# A two-helix minibinder against a sigma-24 subunit

The binder covered a helical surface of the ECF-subfamily RNA polymerase sigma-24 subunit from Leptonema illini. Nonpolar side chains lined this surface, with polar and charged ones around them.

Target sequence: MNADKRESFQRIYDENARDLLAYLMRSLRQESVARDLLQDAFLNFIRIFREKELPETTACRMYLFRTARNLLINYTRSSRVRLEVSSPDAGEFVPSSPLSTEESVLHQLDAELREEVLQEVLAELDEQDRSILQMRHAHGMKLEEIAGAMDMSISTVSRRLDRSASKLMSLLKKREGR

Starting binder, 70 residues: DDDDEREGLKEAVLRLIFRLLNLPGFRAVSENPDEIEREMAAIRKRIKELFKKLIESDDDDDDERRFRRR

Backbone model:
């Protein structure tokens, strides 16, 4: 592998590693496992492209997310760990304060935006819809890129994106509206 | 168009929610975890502002739906 290509792989790593780690950690509670899968995804990418022309930046990103997703799915099936076992190391107790009606609505919304609540809301979506939402809104991927990463048609991605976004917003409204 | 503005608000809220969800994973590896916490607080504040507008739009949209017969 020549020096020019090694520099290109380093650049691709530097540009994508944070986003891929965030994607993997959304589904995995252990950072060390997410970092191992990130490393495996890049090793796989290097193995495939060391003797081929590197794709354009967008295509590299699409391939990396597809590989990371496949590794994630394989890990969860292979480990038999359903991620149903949650550690009771969750954060501090936050008692409710008495508030005015307007402040009570804003306080409920603030509670709904805590990481633990958002994770519970996301868990009500299936894995495909969660991945599509993350790729679109967390990582700024275009519909074509998501379609390639998910091995779906663009029309399927668009339909699932609209449906899952609406479901997520509805779940947040229901928790707030009480 | 009111529908376009509401879709824009929905996308902005979703983008901020997922940005908020991504930040805690980086606290443990960040050189400046306090800056991550401040960014999270700012994002929560912005989501609350936009979500309030969406709730108000939904109330108006219900009234508009009753008059949308054209």
């Amino acid at each position: 592998m020549n020096a020019d290509k090694r520099e290109s792989f380093q650049r691709i790593y530097d540009e994508n590693a944070r986003d891929l780690l965030a994607y993997l950690m959304r589904s995995l509670r252990q950072e060390s496992v997410a970092r191992d899968l990130l490393q495996d995804a890049f090793l796989n990418f290097i193995r495939i492209f060391r003797e081929k022309e590197l794709p354009e930046t967008t295509a590299c990103r699409m391939y990396l997310f597809r590989t990371a997703r496949n590794l994630l799915i394989n890990y969860t099936r292979s480990s038999r760990v359903r991620l149903e076992v949650s550690s009771p190391d969750a954060g501090e107790f936050v008692p409710s304060s008495p508030l005015s009606t307007e402040e009570s609505v804003l306080h409920q919304l603030d509670a709904e935006l805590r990481e633990e609540v958002l994770q519970e809301v996301l868990a009500e979506l299936d894995e495909q819809d969660r991945s599509i939402l993350q790729m679109r809104h967390a990582h700024g991927m275009k519909l074509e890129e998501i379609a390639g990463a998910m091995d779906m048609s663009i029309s399927t991605v668009s339909r699932r994106l609209d449906r899952s976004a609406s479901k997520l917003m509805s779940l947040l409204k229901k928790r707030e509206g009480r | 168009d009111d529908d376009d503005e509401r879709e824009g608000l929905k996308e902005a809220v979703l983008r901020l929610i997922f940005r908020l969800l991504n930040l805690p994973g980086f606290r443990a590896v960040s050189e400046n975890p306090d800056e991550i916490e401040r960014e999270m607080a700012a994002i929560r504040k912005r989501i609350k502002e936009l979500f309030k507008k969406l709730i108000e739009s939904d109330d108006d949209d219900d009234d508009e739906r009753r008059f949308r017969r054209r």

All structures and binding changes described here were computed, and none was measured. Each trial mutated the current lead, meaning the best design so far. Mutated positions always belong to the binder, and the residues they touch belong to the target.

## The face of helix 1

The first trial changed leucine 14 to aspartate and lysine 48 to valine. Leu14 had packed against His137, Ala165, Leu168 and Met169, while Lys48 touched Leu109 and formed a salt bridge with Asp110. Together, the mutations were predicted to impair binding severely. No reliable pose emerged. Burying a charge at position 14 was probably costly, though the lost salt bridge may have contributed.

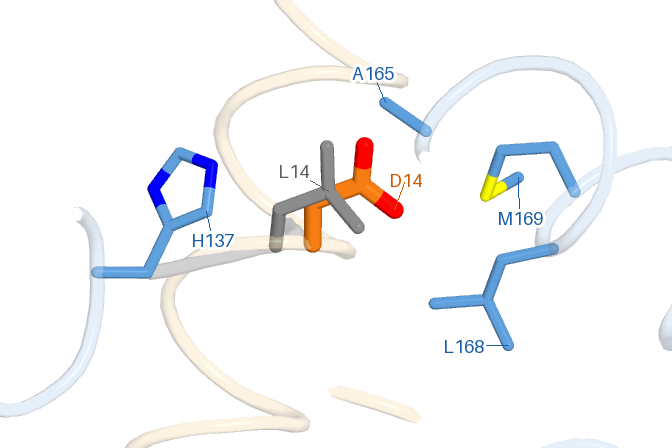
Leucine 14 to aspartate near target His137, Ala165, Leu168 and Met169, with the old side chain gray, the new one orange and target residues blue. Only one of the repeated predictions is pictured each time, with dashes for its possible hydrogen bonds; the description keeps to bonds found in a majority of the models.

The next trial combined arginine 6 to glutamine, leucine 14 to lysine, proline 24 to isoleucine and lysine 48 to arginine. Arg6 had no steady contact, and Pro24 rested on Glu115. Predicted binding trailed far behind the current lead. The placement was again uncertain, suggesting that the pocket around Leu14 tolerated neither charge, although no mutation was isolated.

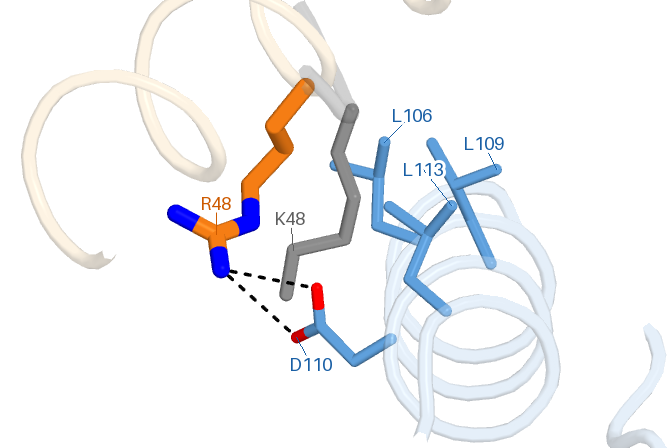
Lysine 48 to arginine near target Leu109, Asp110 and Leu113.

Valine 13 to phenylalanine, leucine 14 to tyrosine, arginine 15 to serine and isoleucine 17 to glutamate came next. Val13 had touched Met169, Arg15 grazed His137, and Ile17 lay against Leu118. In computed binding, this variant was impaired. It lacked a dependable pose, plausibly because bulk and charge had entered a closely fitted nonpolar face.

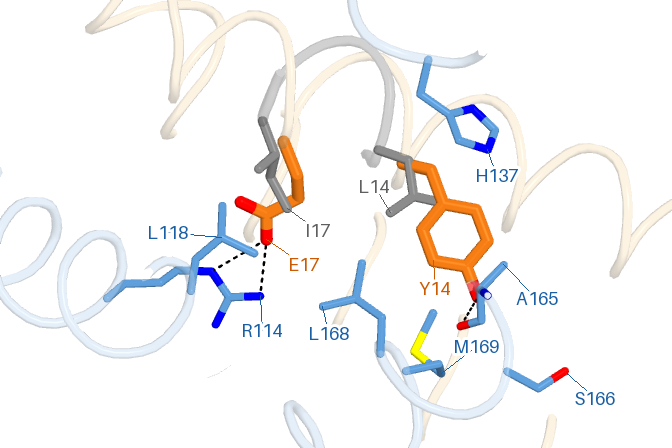
Leucine 14 to tyrosine and isoleucine 17 to glutamate near target Leu118, His137, Leu168 and Met169.

Leucine 20 to asparagine altered a residue that only brushed Leu113 and Leu118. It was predicted to leave a much poorer binder, whose position could not be settled. Such light contacts hardly explained this, but Leu20 may have supported the binder's own core.

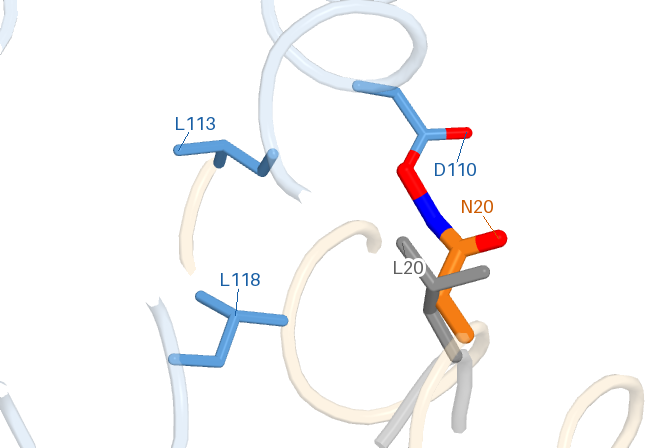
Leucine 20 to asparagine near target Asp110, Leu113 and Leu118.

## The flanks of the helices and the loop

Another trial joined valine 13 to isoleucine, arginine 19 to lysine, arginine 27 to tyrosine and lysine 48 to arginine. Of the old residues, only Val13 and Lys48 had held steady contacts, chiefly with Met169 and Asp110 respectively. The combination improved predicted binding and became the current lead. Ile13 and Arg48 preserved those contacts, while Lys19 and Tyr27 had no stable partner. Binder Lys10 gained a hydrogen bond to Ser166, and binder Leu21 traded Leu122 for Arg26 and Glu115. Helix 1 may have seated better, but no single mutation could be credited.

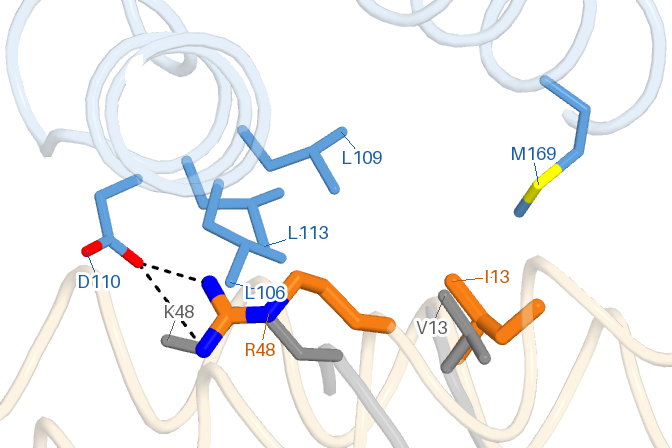
Lysine 48 to arginine and valine 13 to isoleucine near target Leu109, Asp110 and Met169.

Leucine 16 to alanine shortened a side chain with no lasting target contact. Modelled binding fell below that of the current lead. Ala16 made no contact either, yet the bond from binder Lys10 to Ser166 disappeared, suggesting an indirect effect on helix packing.

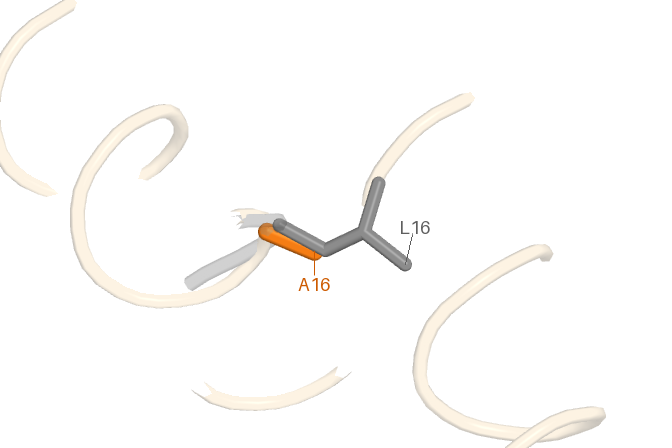
Leucine 16 to alanine, with no target residue near enough to draw.

Proline 24 to isoleucine, now tried alone, changed the loop residue resting on Glu115. The variant's predicted binding was impaired. Ile24 kept that contact and binder Asn22 gained a hydrogen bond to Gln134, but the bond to Ser166 was lost. Proline's rigidity may have helped position helix 1.

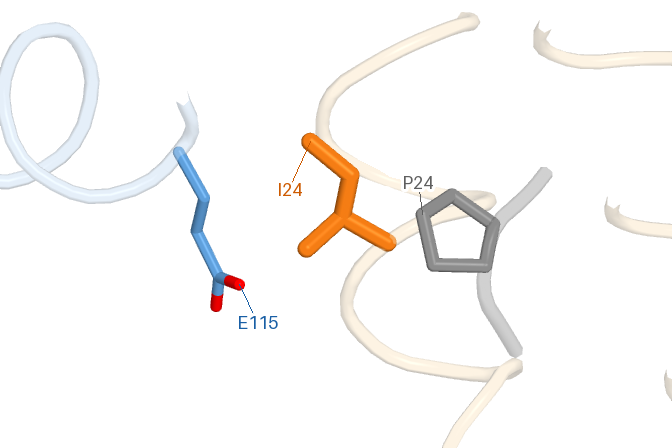
Proline 24 to isoleucine beside target Glu115.

Isoleucine 47 to tryptophan enlarged a helix 2 residue that packed on Leu113. The expected result was a poorer binder. Trp47 also reached Leu118, but the pose shifted, and helix 1 lost its link to Ser166 and part of its packing on His137. The ring was probably too large for the original arrangement.

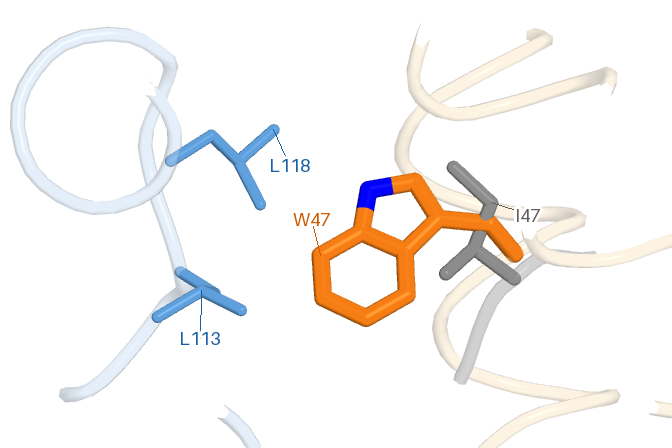
Isoleucine 47 to tryptophan near target Leu113 and Leu118.

The following trial made arginine 15 to lysine, phenylalanine 26 to methionine, phenylalanine 51 to methionine and isoleucine 55 to lysine. Arg15 had packed on His137, Phe26 on Arg18, and Phe51 on Met169, Leu172, Lys173 and Glu176; Ile55 had no regular partner. The set impaired computed binding. Met26 retained Arg18, but Lys15 only grazed His137, and Met51 lost Met169 and Lys173. Thinner packing was a likely cause.

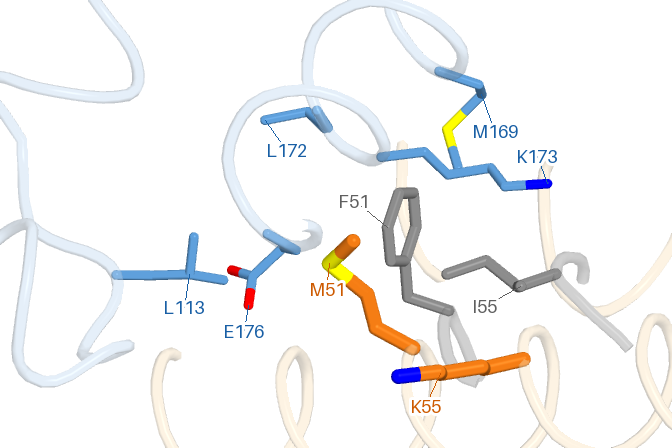
Phenylalanine 51 to methionine and isoleucine 55 to lysine near target Met169, Leu172, Lys173 and Glu176.

Arginine 15 to serine, on its own, changed the same residue lying against His137. Predicted binding trailed the current lead. Like lysine, serine scarcely touched the histidine, and the bond to Ser166 vanished. Arginine's long chain and flat tip probably covered the ring better.

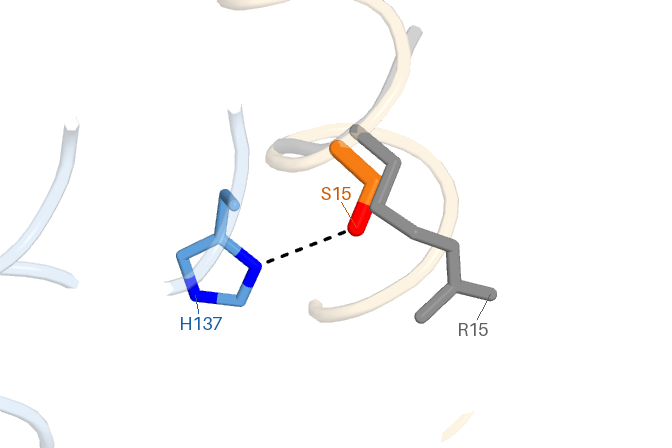
Arginine 15 to serine beside target His137.

One trial grouped lysine 10 to aspartate, isoleucine 17 to leucine, leucine 21 to isoleucine and isoleucine 47 to phenylalanine. Lys10 had contacted Ser166 and Met169, Ile17 lay on Leu118, Leu21 touched Arg26, Glu115 and Leu118, and Ile47 met Leu113. Modelled binding was greatly impaired. With no trustworthy pose, either the charge reversal or the reshaped nonpolar face could have been responsible.

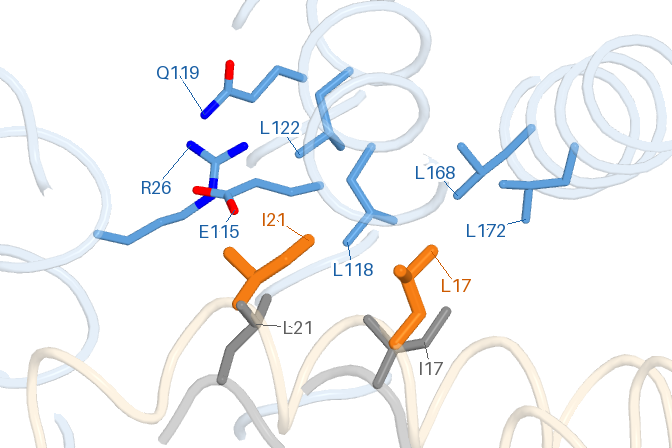
Leucine 21 to isoleucine and isoleucine 17 to leucine near target Arg26, Glu115, Leu118 and Leu122.

## The periphery and the central pocket

Alanine 28 to proline and aspartate 63 to glutamate changed residues without steady target contacts. The pair was predicted to make a better binder and was carried forward. Neither new residue engaged the target, so contacts did not explain the gain. Proline may have stiffened the loop.

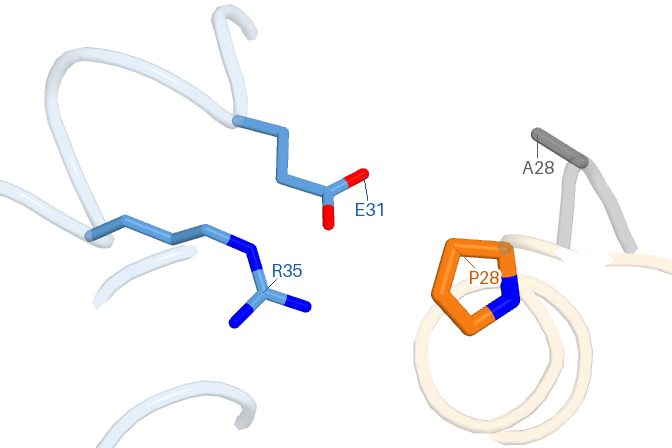
Alanine 28 to proline near target Glu31 and Arg35, with the old binder superposed on the new pose.

Glycine 8 to alanine and isoleucine 55 to arginine likewise replaced residues with no consistent partners. They sharply impaired predicted binding. Arg55 formed a salt bridge with Glu176, but binder Lys10 lost Ser166 and binder Leu14 lost Leu133. The peripheral gain apparently did not offset poorer seating of helix 1.

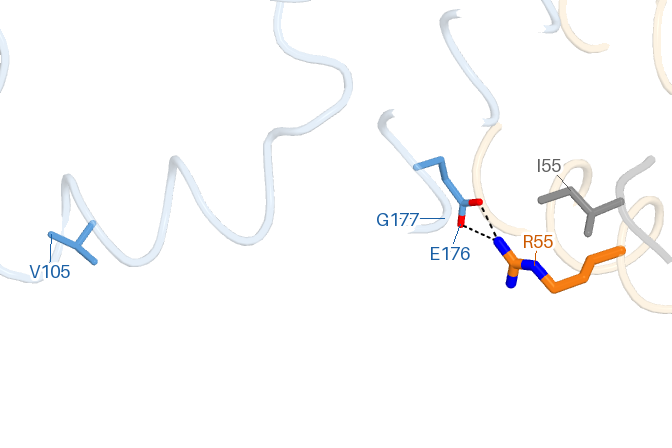
Isoleucine 55 to arginine near target Val105, Glu176 and Gly177.

Phenylalanine 18 to tyrosine added a hydroxyl to a ring enclosed by Leu122, Leu133, Gln134, His137 and Ala138. Computed binding fell short of the current lead. Tyr18 kept the same neighbors and gained no hydrogen bond, so its hydroxyl may have been buried without compensation.

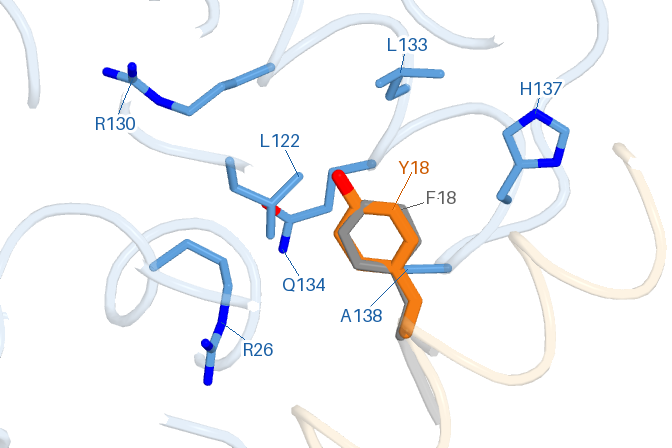
Phenylalanine 18 to tyrosine among target Leu122, Leu133, Gln134, His137 and Ala138.

## The loop and the ends of helix 1

Phenylalanine 26 to isoleucine changed a loop residue lying on Arg18 and Ala22. Predicted binding improved, and the variant became the current lead. Ile26 packed on Ala22 and Met25, while binder Tyr27 now lay against Arg18 and hydrogen-bonded to Asp19. The smaller, branched side chain probably let both loop residues settle onto the target.

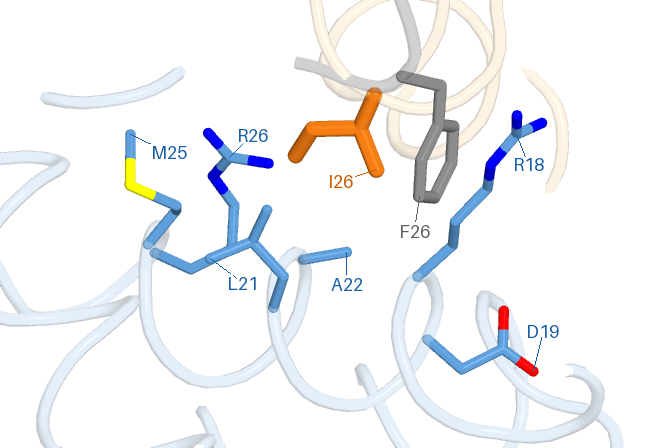
Phenylalanine 26 to isoleucine near target Arg18, Asp19, Ala22 and Met25.

The next trial combined lysine 10 to glutamine, leucine 21 to histidine, isoleucine 55 to valine and aspartate 58 to glutamate. Lys10 had bonded to Ser166, and Leu21 had packed on Arg26, Glu115, Leu118 and Gln119. Ile55 had no fixed contact, and Asp58 grazed Lys173. A far poorer binder was predicted. The pose moved, with His21 making a backbone hydrogen bond to Arg26 and Glu58 pairing with Lys173. Gln10 lost Ser166 and His21 lost Leu118, which probably outweighed those gains.

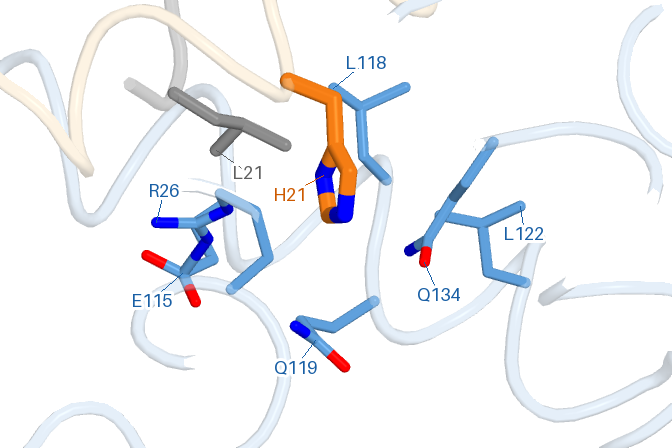
Leucine 21 to histidine near target Arg26, Glu115, Leu118 and Leu122.

Leucine 21 to arginine was then tried with proline 24 to glutamine, arginine 48 to glutamine and leucine 54 to proline. Leu21 sat as before, Pro24 no longer had a steady contact, Arg48 touched Leu113, and Leu54 touched Met169. These mutations strongly impaired modelled binding. In a shifted pose, Arg21 bonded to Gln134 and Gln24 to Glu115, but Arg21 approached the like charge of target Arg26. Gln48 moved to Arg114, and Pro54 left Met169. Repulsion and a proline-distorted helix were both plausible causes.

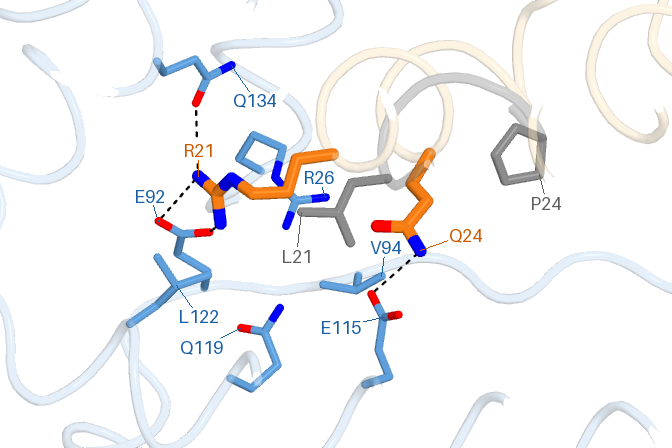
Leucine 21 to arginine and proline 24 to glutamine near target Arg26, Glu115, Leu122 and Gln134.

Lysine 10 to glutamate, paired with proline 24 to isoleucine, replaced the partner of Ser166 and the uncontacted loop proline. Predicted binding lagged far behind the current lead. Glu10 formed a salt bridge with Lys173 instead of bonding to Ser166, Ile24 touched Glu115, and the pose shifted. The new charge may have pulled helix 1 out of place, though the loop mutation had already been unfavorable alone.

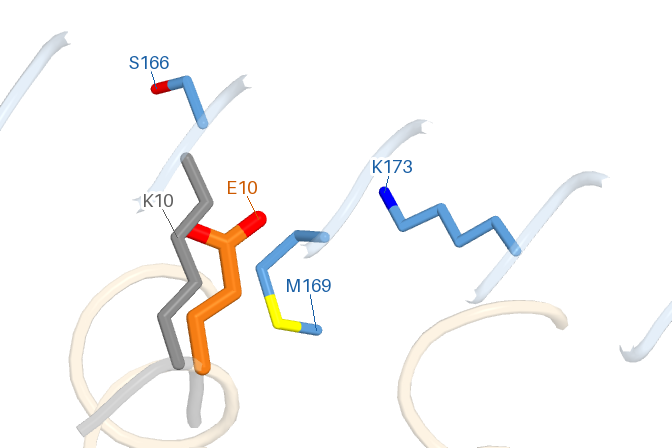
Lysine 10 to glutamate near target Ser166, Met169 and Lys173.

## What the target wants from a binder

The best design carried Ile13, Lys19, Ile26, Tyr27, Pro28, Arg48 and Glu63. Its modelled interface was confident, and its predicted binding far exceeded that of the starting design.

Final binder: DDDDEREGLKEAILRLIFKLLNLPGIYPVSENPDEIEREMAAIRKRIRELFKKLIESDDDDDEERRFRRR

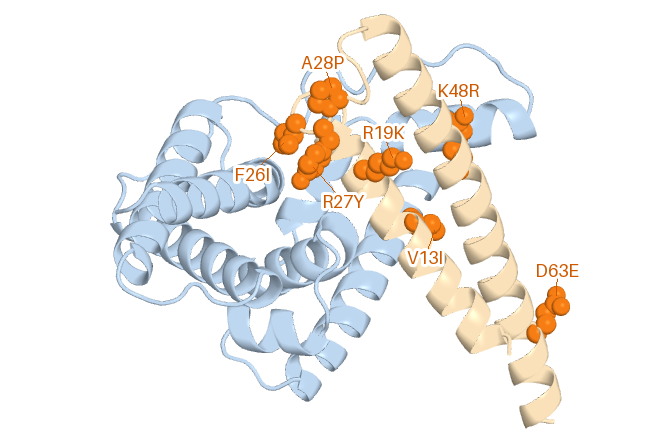
The final complex, with the target pale blue, the binder pale orange and side chains differing from the start as orange spheres.

The predictions favored a nonpolar face on binder helix 1, with Leu14 and Phe18 filling the pocket around target Leu133 and His137, Ile13 on Met169, and Ile17 and Leu21 on Leu118. At its edges, they favored Lys10 reaching Ser166 and Arg15 covering His137. The loop did best with Pro24, a compact Ile26 against Ala22 and Met25, and Tyr27 hydrogen-bonding to Asp19. On helix 2, Ile47 and Arg48 covered Leu113, while Phe51 and Leu54 packed around Met169. Several of these preferences rested on combined mutations and remained tentative.

The models disfavored charged or polar groups on the nonpolar face, extra bulk at position 47, and replacing the supporting Leu16 or Leu20 with smaller or more polar residues. New peripheral salt bridges did not make up for disturbed contacts along helix 1.